The target is a TonB family protein from Acidiphilium sp. PM, possibly a single domain of it. Its site spans the edge of a β-sheet, an adjoining helix and a nearby loop, and the binder is an antibody Fv.

Target sequence: MHVTQTMRMLGVNGTAFIEFTLAPNGKLLSAQVYRSSGNPLIDRAALDAVRHHRFPPFPGTEDKTFAVPIEIRVGE

Starting heavy and light chains: VH: QVQLVESGGGLVKPGGSLRLSCVSSGFDFDLYWMSWVRQAPGGGLEWVANINYDGSNIYYVDSVKGRFTSSRDNTKNSLFLQLNSLRAEDTGIYYCTRVGGEYSNWGQGTLVTVSS VL: DVVLTQSPLSLPVILGQPASISCRSSQSLQGPFGFPTLNWFQQRPGQSPRRLIYKISDRDSGVPERFSGSGSGTDFTLEISRVEAEDVGIYYCMQNVGLRWTFGQGTKVEIK

Backbone model:
Amino acid sequence: MHVTQTMRMLGVNGTAFIEFTLAPNGKLLSAQVYRSSGNPLIDRAALDAVRHHRFPPFPGTEDKTFAVPIEIRVGE
Amino acid sequence: QVQLVESGGGLVKPGGSLRLSCVSSGFDFDLYWMSWVRQAPGGGLEWVANINYDGSNIYYVDSVKGRFTSSRDNTKNSLFLQLNSLRAEDTGIYYCTRVGGEYSNWGQGTLVTVSS
Amino acid sequence: DVVLTQSPLSLPVILGQPASISCRSSQSLQGPFGFPTLNWFQQRPGQSPRRLIYKISDRDSGVPERFSGSGSGTDFTLEISRVEAEDVGIYYCMQNVGLRWTFGQGTKVEIK
């Protein structure tokens, strides 16, 4: 499974890296900020984006851990 | 800056209970999973528990499963470890930790002594 | 679960000389997405642990350049290029792949 920036919101106001672990059926087992954007509002939004994302299942029986950049734009 | 302060350790007889607390400051507590790590006297480090950012998933080392329960109150920036049915081998310093990507934060630890 | 085995468990060193600590994992620690999870910690006498290295080879902030980590798969090494008196203590490797962590047994570094 490729980890991409599919959860990107509009624009660029900050980027947080989110670490998360998925079960093979795509269930989110754990998440946290891996690298802060420097702004807790951006960090929280990035974490929420991962939390609400629907992950596809993947082959095998082992849980997998990812770290991905999430770009967040703060509304005007 | 980041601080983690453990409390609640003490002397207890086998079969007894203690509740450890950890109060955090200097970071956004509800964005991170938190961990407990212990160290027996003269011994090495042993991971005890991990708890997800919102408390929804909690993982324990097998030797404490069913006896220890971790929890968190994100409104108070606080992490907890309930120690039940304590045994002599649970004796040690218990550390509250935030260890992950580009951060590693440890408290000073709180001593738990289980002795008759 | 992953077992980490450190060698040696006791390491007498000479000031100014290099030192090396090995950590062997019972399972490969490189994740399928390139997220390495092997860490090295230092615990000086009477202190809480301090992380030196994460992601196998990245130094934490404020860690001197004399510390370096290397390895892949199941075999990992912490090196101190020139031992200083302040390096006395116990060193642990640690893995945090997935949801459960494992520490090595520790290596006690002492000045001869």
């Amino acid at each position: 499974m490729h980890v991409t920036q599919t959860m990107r919101m509009l624009g660029v106001n900050g980027t947080a890296f989110i670490e998360f672990t998925l079960a093979p059926n795509g269930k989110l087992l754990s998440a946290q900020v891996y690298r802060s954007s420097g702004n807790p509002l951006i960090d929280r939004a990035a974490l929420d984006a991962v939390r609400h994302h629907r992950f596809p299942p993947f082959p095998g029986t082992e849980d997998k851990t990812f770290a991905v950049p999430i770009e967040i734009r703060v509304g005007e | 800056q980041v601080q983690l302060v453990e409390s609640g350790g003490g002397l207890v007889k086998p079969g007894g209970s203690l509740r450890l607390s950890c109060v955090s400051s200097g970071f956004d507590f509800d964005l991170y999973w938190m961990s407990w790590v212990r160290q027996a006297p003269g011994g090495g480090l042993e991971w005890v528990a991990n708890i997800n950012y919102d408390g929804s998933n909690i993982y324990y080392v097998d030797s404490v499963k069913g006896r220890f329960t971790s929890s968190r109150d994100n409104t108070k920036n606080s992490l907890f470890l309930q120690l039940n049915s304590l045994r002599a081998e649970d004796t040690g310093i218990y550390y509250c930790t935030r260890v992950g990507g580009e951060y590693s934060n440890w408290g000073q630890g709180t001593l738990v002594t289980v002795s008759s | 679960d992953v077992v980490l085995t450190q060698s040696p468990l006791s390491l007498p060193v000479i000031l100014g000389q290099p030192a090396s600590i090995s950590c062997r994992s019972s399972q490969s620690l490189q994740g399928p997405f390139g997220f390495p999870t092997l860490n090295w910690f230092q615990q000086r006498p009477g202190q809480s642990p301090r992380r030196l290295i994460y992601k196998i080879s990245d130094r934490d902030s404020g860690v001197p350049e004399r510390f370096s980590g290397s390895g892949s798969g199941t075999d990992f090494t912490l090196e101190i290029s020139r031992v200083e008196a302040e390096d006395v203590g116990i060193y642990y490797c640690m893995q945090n792949v997935g949801l459960r962590w494992t520490f090595g047994q520790g290596t006690k570094v002492e000045i001869k």

Residues are numbered sequentially along each chain, without an antibody numbering scheme. All structures here are predicted, and every effect on binding is computed from them rather than measured.

The first design combines heavy Y59R and light F35H. Heavy Tyr59 only grazes target Leu29, while light Phe35 rests on target Tyr34 and Ala67. The pair is expected to strengthen the complex greatly, and both replacements are kept. Arg59 remains peripheral, whereas His35 hydrogen-bonds to target Glu19 and packs against Thr65 and Ala67. A polar ring plausibly suits this acidic neighbour, although the two effects cannot be separated.

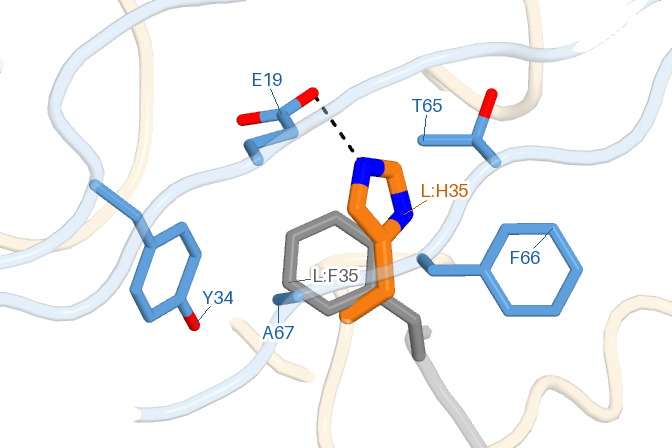
Light F35H beside target Glu19, Tyr34, Thr65 and Ala67, with the old side chain gray, the new one orange and target residues blue. Throughout, dashed lines are the polar contacts of just the one model drawn; only those that persist from model to model count as bonds in the text.

Heavy D30E and L31Q alter a salt bridge to target Arg44 and a leucine that lies on Val33, Arg44 and Leu47, its backbone bonded to Val33. The variant is predicted to engage the target far less strongly than the best design so far. No reliable pose emerges, so a polar glutamine's mismatch with this largely hydrophobic patch is only a possible cause.

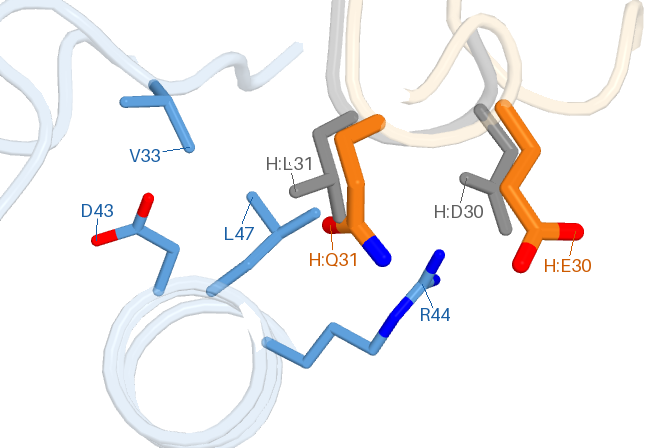
Heavy L31Q and D30E, laid onto the earlier pose, near target Val33, Asp43, Arg44 and Leu47.

Light F33N replaces a ring that by now has no consistent contact. Predicted affinity goes up, and the replacement is retained. Asn33 pairs its backbone with that of target Thr65 and hydrogen-bonds to the backbone of Ala67. A small polar residue appears to suit this exposed strand.

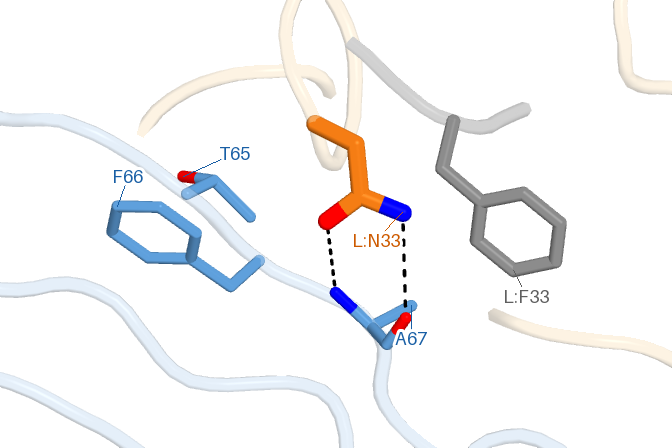
Light F33N near target Thr65, Phe66 and Ala67, with the old binder laid onto the new pose.

Heavy Y53T and E102G come next. Tyr53 covers target Ala31, Leu47 and Arg51; Glu102 forms a salt bridge with Arg35 and a backbone bond with Tyr34. Modelled binding is impaired. Thr53 touches target Gln32 and hydrogen-bonds to Arg51, but Gly102 holds nothing steadily. Lost ring packing, the lost charge pair or both may be responsible.

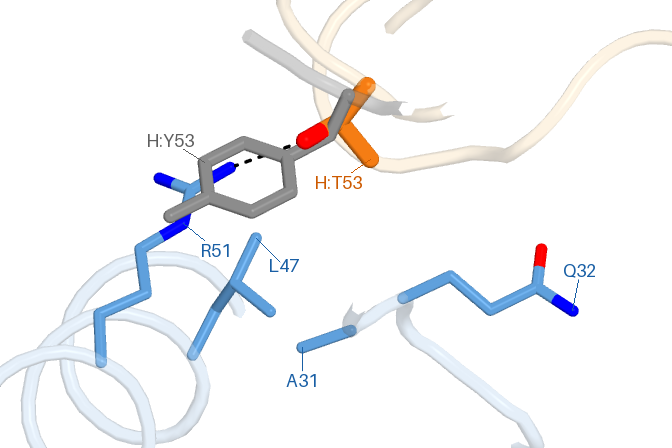
Heavy Y53T among target Ala31, Gln32, Leu47 and Arg51.

Light T37F enlarges a residue with no lasting target contact. It is expected to weaken the complex and is set aside. Phe37 reaches target Thr65, but light Pro32 loses its packing there and Asn33 its backbone bond, so the new contact may cost more than it supplies.

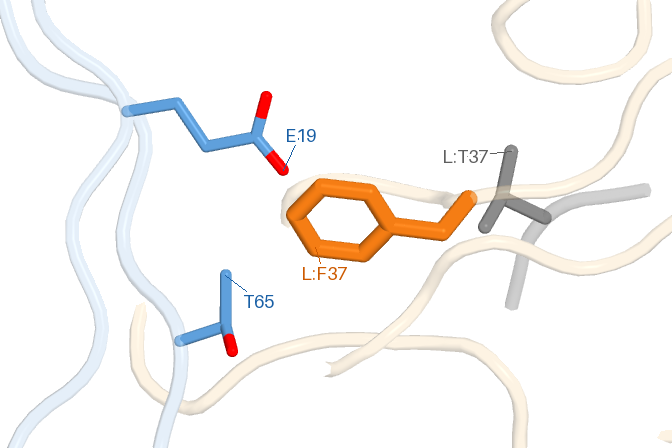
Light T37F near target Glu19 and Thr65.

Heavy N52G and G101R exchange bulk between two loops. Asn52 packs on target Ser30 and bonds to the Ala31 backbone, while Gly101 merely brushes Glu19 and Tyr34. In the model, this variant engages less strongly than the best design so far. Arg101 settles on target Tyr34 and Ala67, but Gly52 loses contact, perhaps forfeiting a useful hold on the strand.

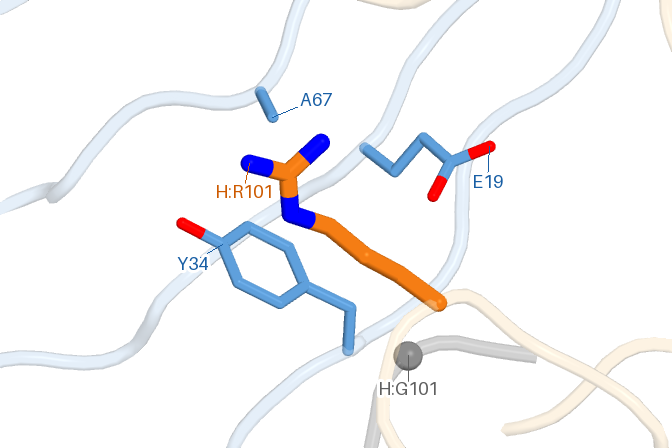
Heavy G101R beside target Glu19, Tyr34 and Ala67.

Heavy N57L and light L99E change two residues touching target Leu29, with Asn57 also bonded to its backbone. Predicted affinity falls sharply. Leu57 keeps the packing but cannot supply the side-chain hydrogen bond, and Glu99 shifts to target Thr21 and Ser30. The missing bond or the cost of partly burying a charge could explain the fall.

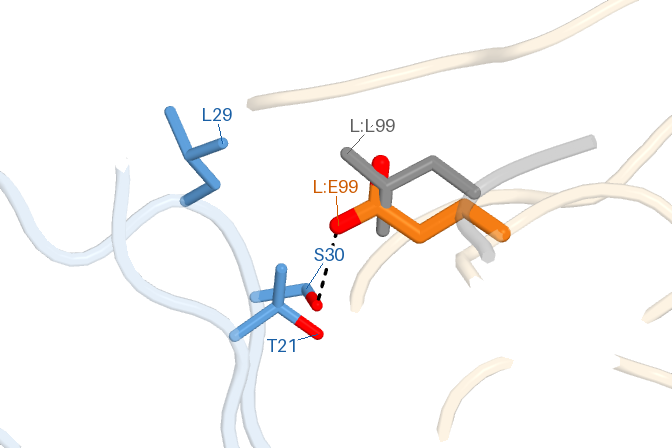
Light L99E near target Thr21, Leu29 and Ser30.

Light T37F returns together with light G98Q, at positions where neither original residue makes steady contact. Computed binding is improved, and both are carried forward. Phe37 again meets target Thr65, while Gln98 hydrogen-bonds to Glu62 and lies against Glu62 and Asp63. Heavy Asp54 also gains a salt bridge with target Arg51. Since T37F alone was unfavorable, the glutamine makes the difference, probably by offering a neutral donor to the acidic loop.

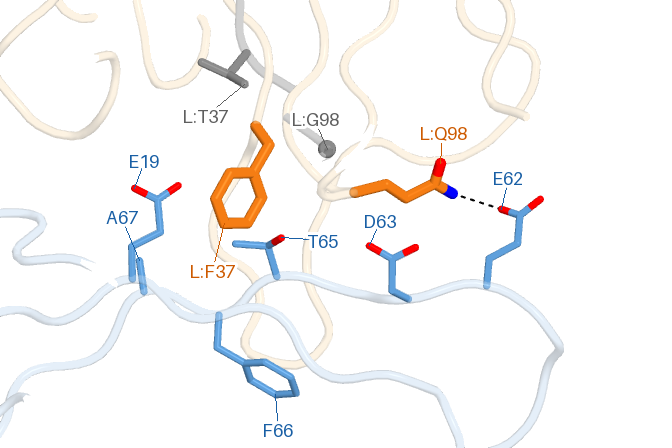
Light G98Q and T37F with target Glu19, Glu62, Asp63 and Thr65.

Light Q98G and L99G remove that glutamine and a leucine that now packs on target Thr21 and Ser30, its backbone bonded to Asp63. The pair is expected to weaken the complex severely. Both glycines only skim the surface, consistent with a need for side chains in this loop.

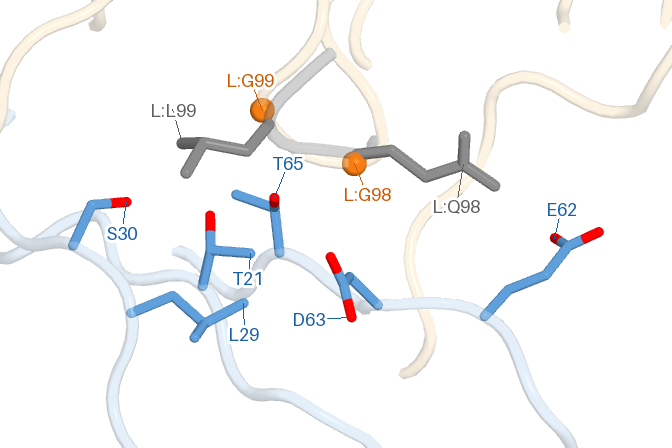
Light L99G and Q98G facing target Thr21, Ser30, Glu62 and Asp63.

Heavy Y103G removes a tyrosine hydrogen-bonded to target Gln32 and the Val33 backbone. The variant is predicted to engage far less strongly than the best design so far. Gly103 makes no stable contact, and heavy Leu31 loses its hold on target Val33 and Leu47. The tyrosine therefore seems to position its neighbours as well as form its own bonds.

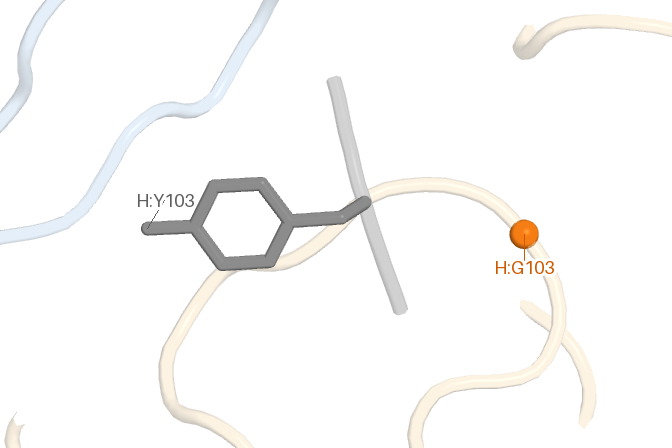
Heavy Y103G, with the old binder laid onto the new pose and no target residue close enough to draw.

Light F37L substitutes a branched side chain for the ring on target Thr65. Predicted affinity goes down. Leu37 still touches Thr65, so the local contacts do not explain the decline, though heavy Leu31, Tyr32 and Asn50 lose contacts elsewhere.

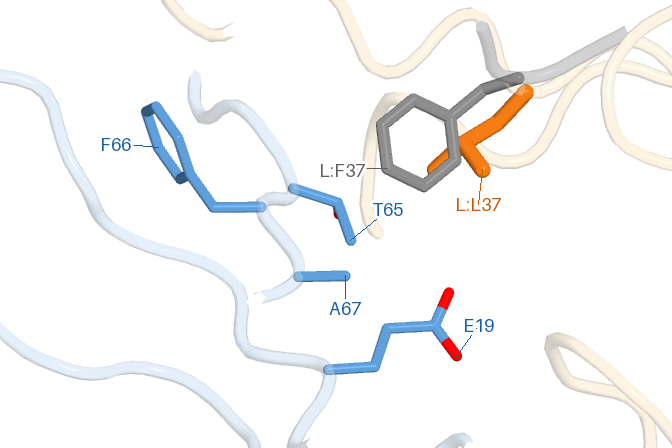
Light F37L near target Glu19, Thr65, Phe66 and Ala67.

Heavy L31I and D54S alter the leucine spanning target Val33, Asp43, Arg44 and Leu47, and the aspartate paired with Arg51. Modelled binding is badly impaired. Ile31 retains Arg44 and Leu47 but loses the packing and backbone bond at Val33, while Ser54 disengages. Branching nearer the backbone may spoil the fit, and the missing salt bridge may also matter.

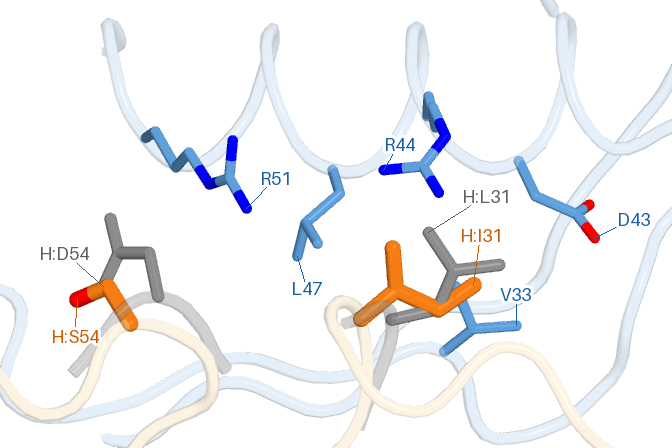
Heavy L31I and D54S with target Val33, Arg44, Leu47 and Arg51.

Heavy Y53F and Y103N change the tyrosine resting on target Ala31 and Leu47 and the one bonded to Gln32 and Val33. They are expected to weaken the complex greatly. Phe53 packs on Ala31 and Arg51, but Asn103 makes no steady contact and heavy Leu31 again leaves Val33. The resemblance to Y103G suggests that asparagine is too short, without excluding a cost from Y53F.

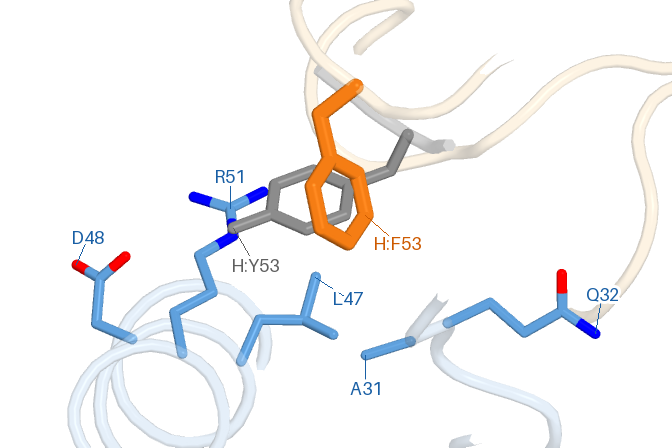
Heavy Y53F among target Ala31, Leu47, Asp48 and Arg51.

Light N33D puts a charge on the residue bonded to the backbone of target Ala67. The variant is predicted to engage about as strongly as the best design so far, which keeps Asn33. Asp33 maintains a bond to that backbone and touches Phe66 and Val68, suggesting that small size and polarity matter more than charge.

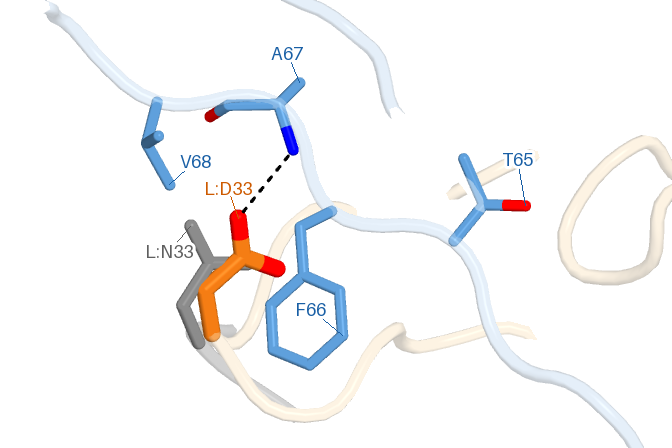
Light N33D beside target Thr65, Phe66, Ala67 and Val68.

Heavy L31Y and light L99N replace two leucines, the first seated between target Val33 and the helix, the second against Thr21 and Ser30. Predicted affinity drops steeply. The model finds no dependable pose, leaving crowding by tyrosine and lost packing by asparagine as conjectures.

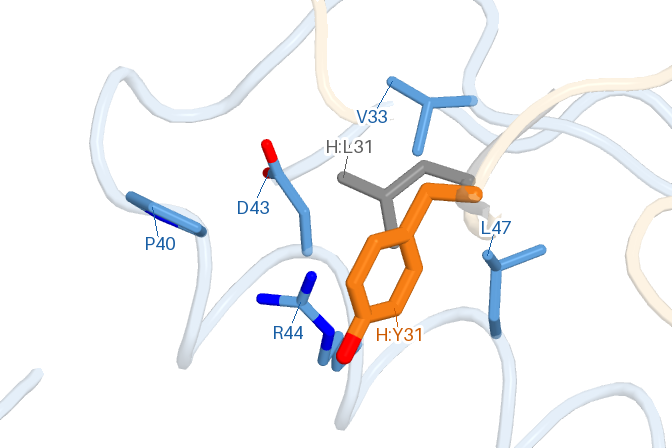
Heavy L31Y, laid onto the earlier pose, near target Val33, Pro40, Arg44 and Leu47.

Heavy N52Y and E102Y introduce rings where Asn52 hydrogen-bonds to target Ser30 and Ala31, and Glu102 pairs with Arg35. Computed binding is heavily impaired. Tyr52 spreads over target Leu29, Ser30 and Ala31, and Tyr102 packs on Tyr34 and Arg35, with a backbone bond to Tyr34. The added packing apparently cannot repay the lost side-chain bonds and salt bridge.

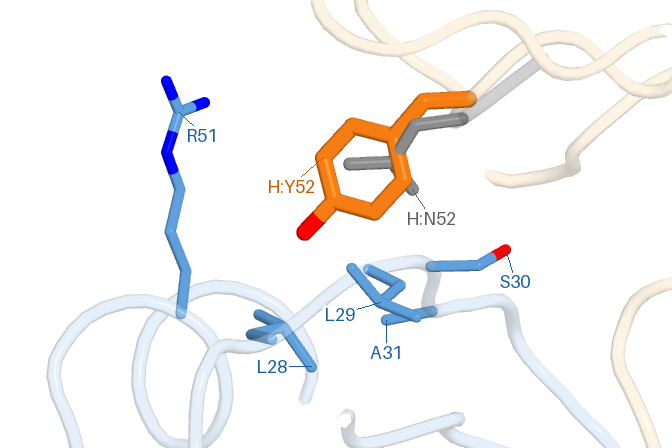
Heavy N52Y beside target Leu29, Ser30 and Ala31.

The best design overall carries heavy Y59R and light F33N, F35H, T37F and G98Q. Its interface is confidently modelled, and it is predicted to bind far better than the starting antibody.

Final heavy and light chains: VH: QVQLVESGGGLVKPGGSLRLSCVSSGFDFDLYWMSWVRQAPGGGLEWVANINYDGSNIRYVDSVKGRFTSSRDNTKNSLFLQLNSLRAEDTGIYYCTRVGGEYSNWGQGTLVTVSS VL: DVVLTQSPLSLPVILGQPASISCRSSQSLQGPNGHPFLNWFQQRPGQSPRRLIYKISDRDSGVPERFSGSGSGTDFTLEISRVEAEDVGIYYCMQNVQLRWTFGQGTKVEIK

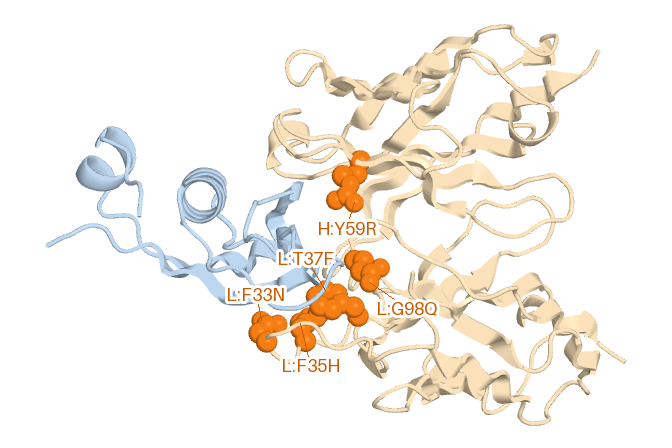
The final complex, with the target pale blue, the binder pale orange and side chains that differ from the start as orange spheres.

The predictions favor a heavy chain that grips the target strand from Leu29 to Arg35. Tyr103, bonded to Gln32 and Val33, has the clearest individual support. Paired replacements also argue, less directly, for keeping heavy Leu31 between Val33 and Leu47, Tyr53 over Ala31, Asn52 and Asn57 along the backbone, and acids at 30, 54 and 102 facing target Arg44, Arg51 and Arg35.

On the light chain, they favor asparagine or aspartate at 33 beside target Ala67, histidine at 35, glutamine at 98 against Glu62 and Asp63, and leucine at 99. Phenylalanine at 37 is favored over leucine when Gln98 is present, but was a liability without it. The predictions discourage shortening heavy Tyr103, reshaping heavy Leu31, cutting contact residues back to glycine, and trading fitted hydrogen bonds or salt bridges for bulk.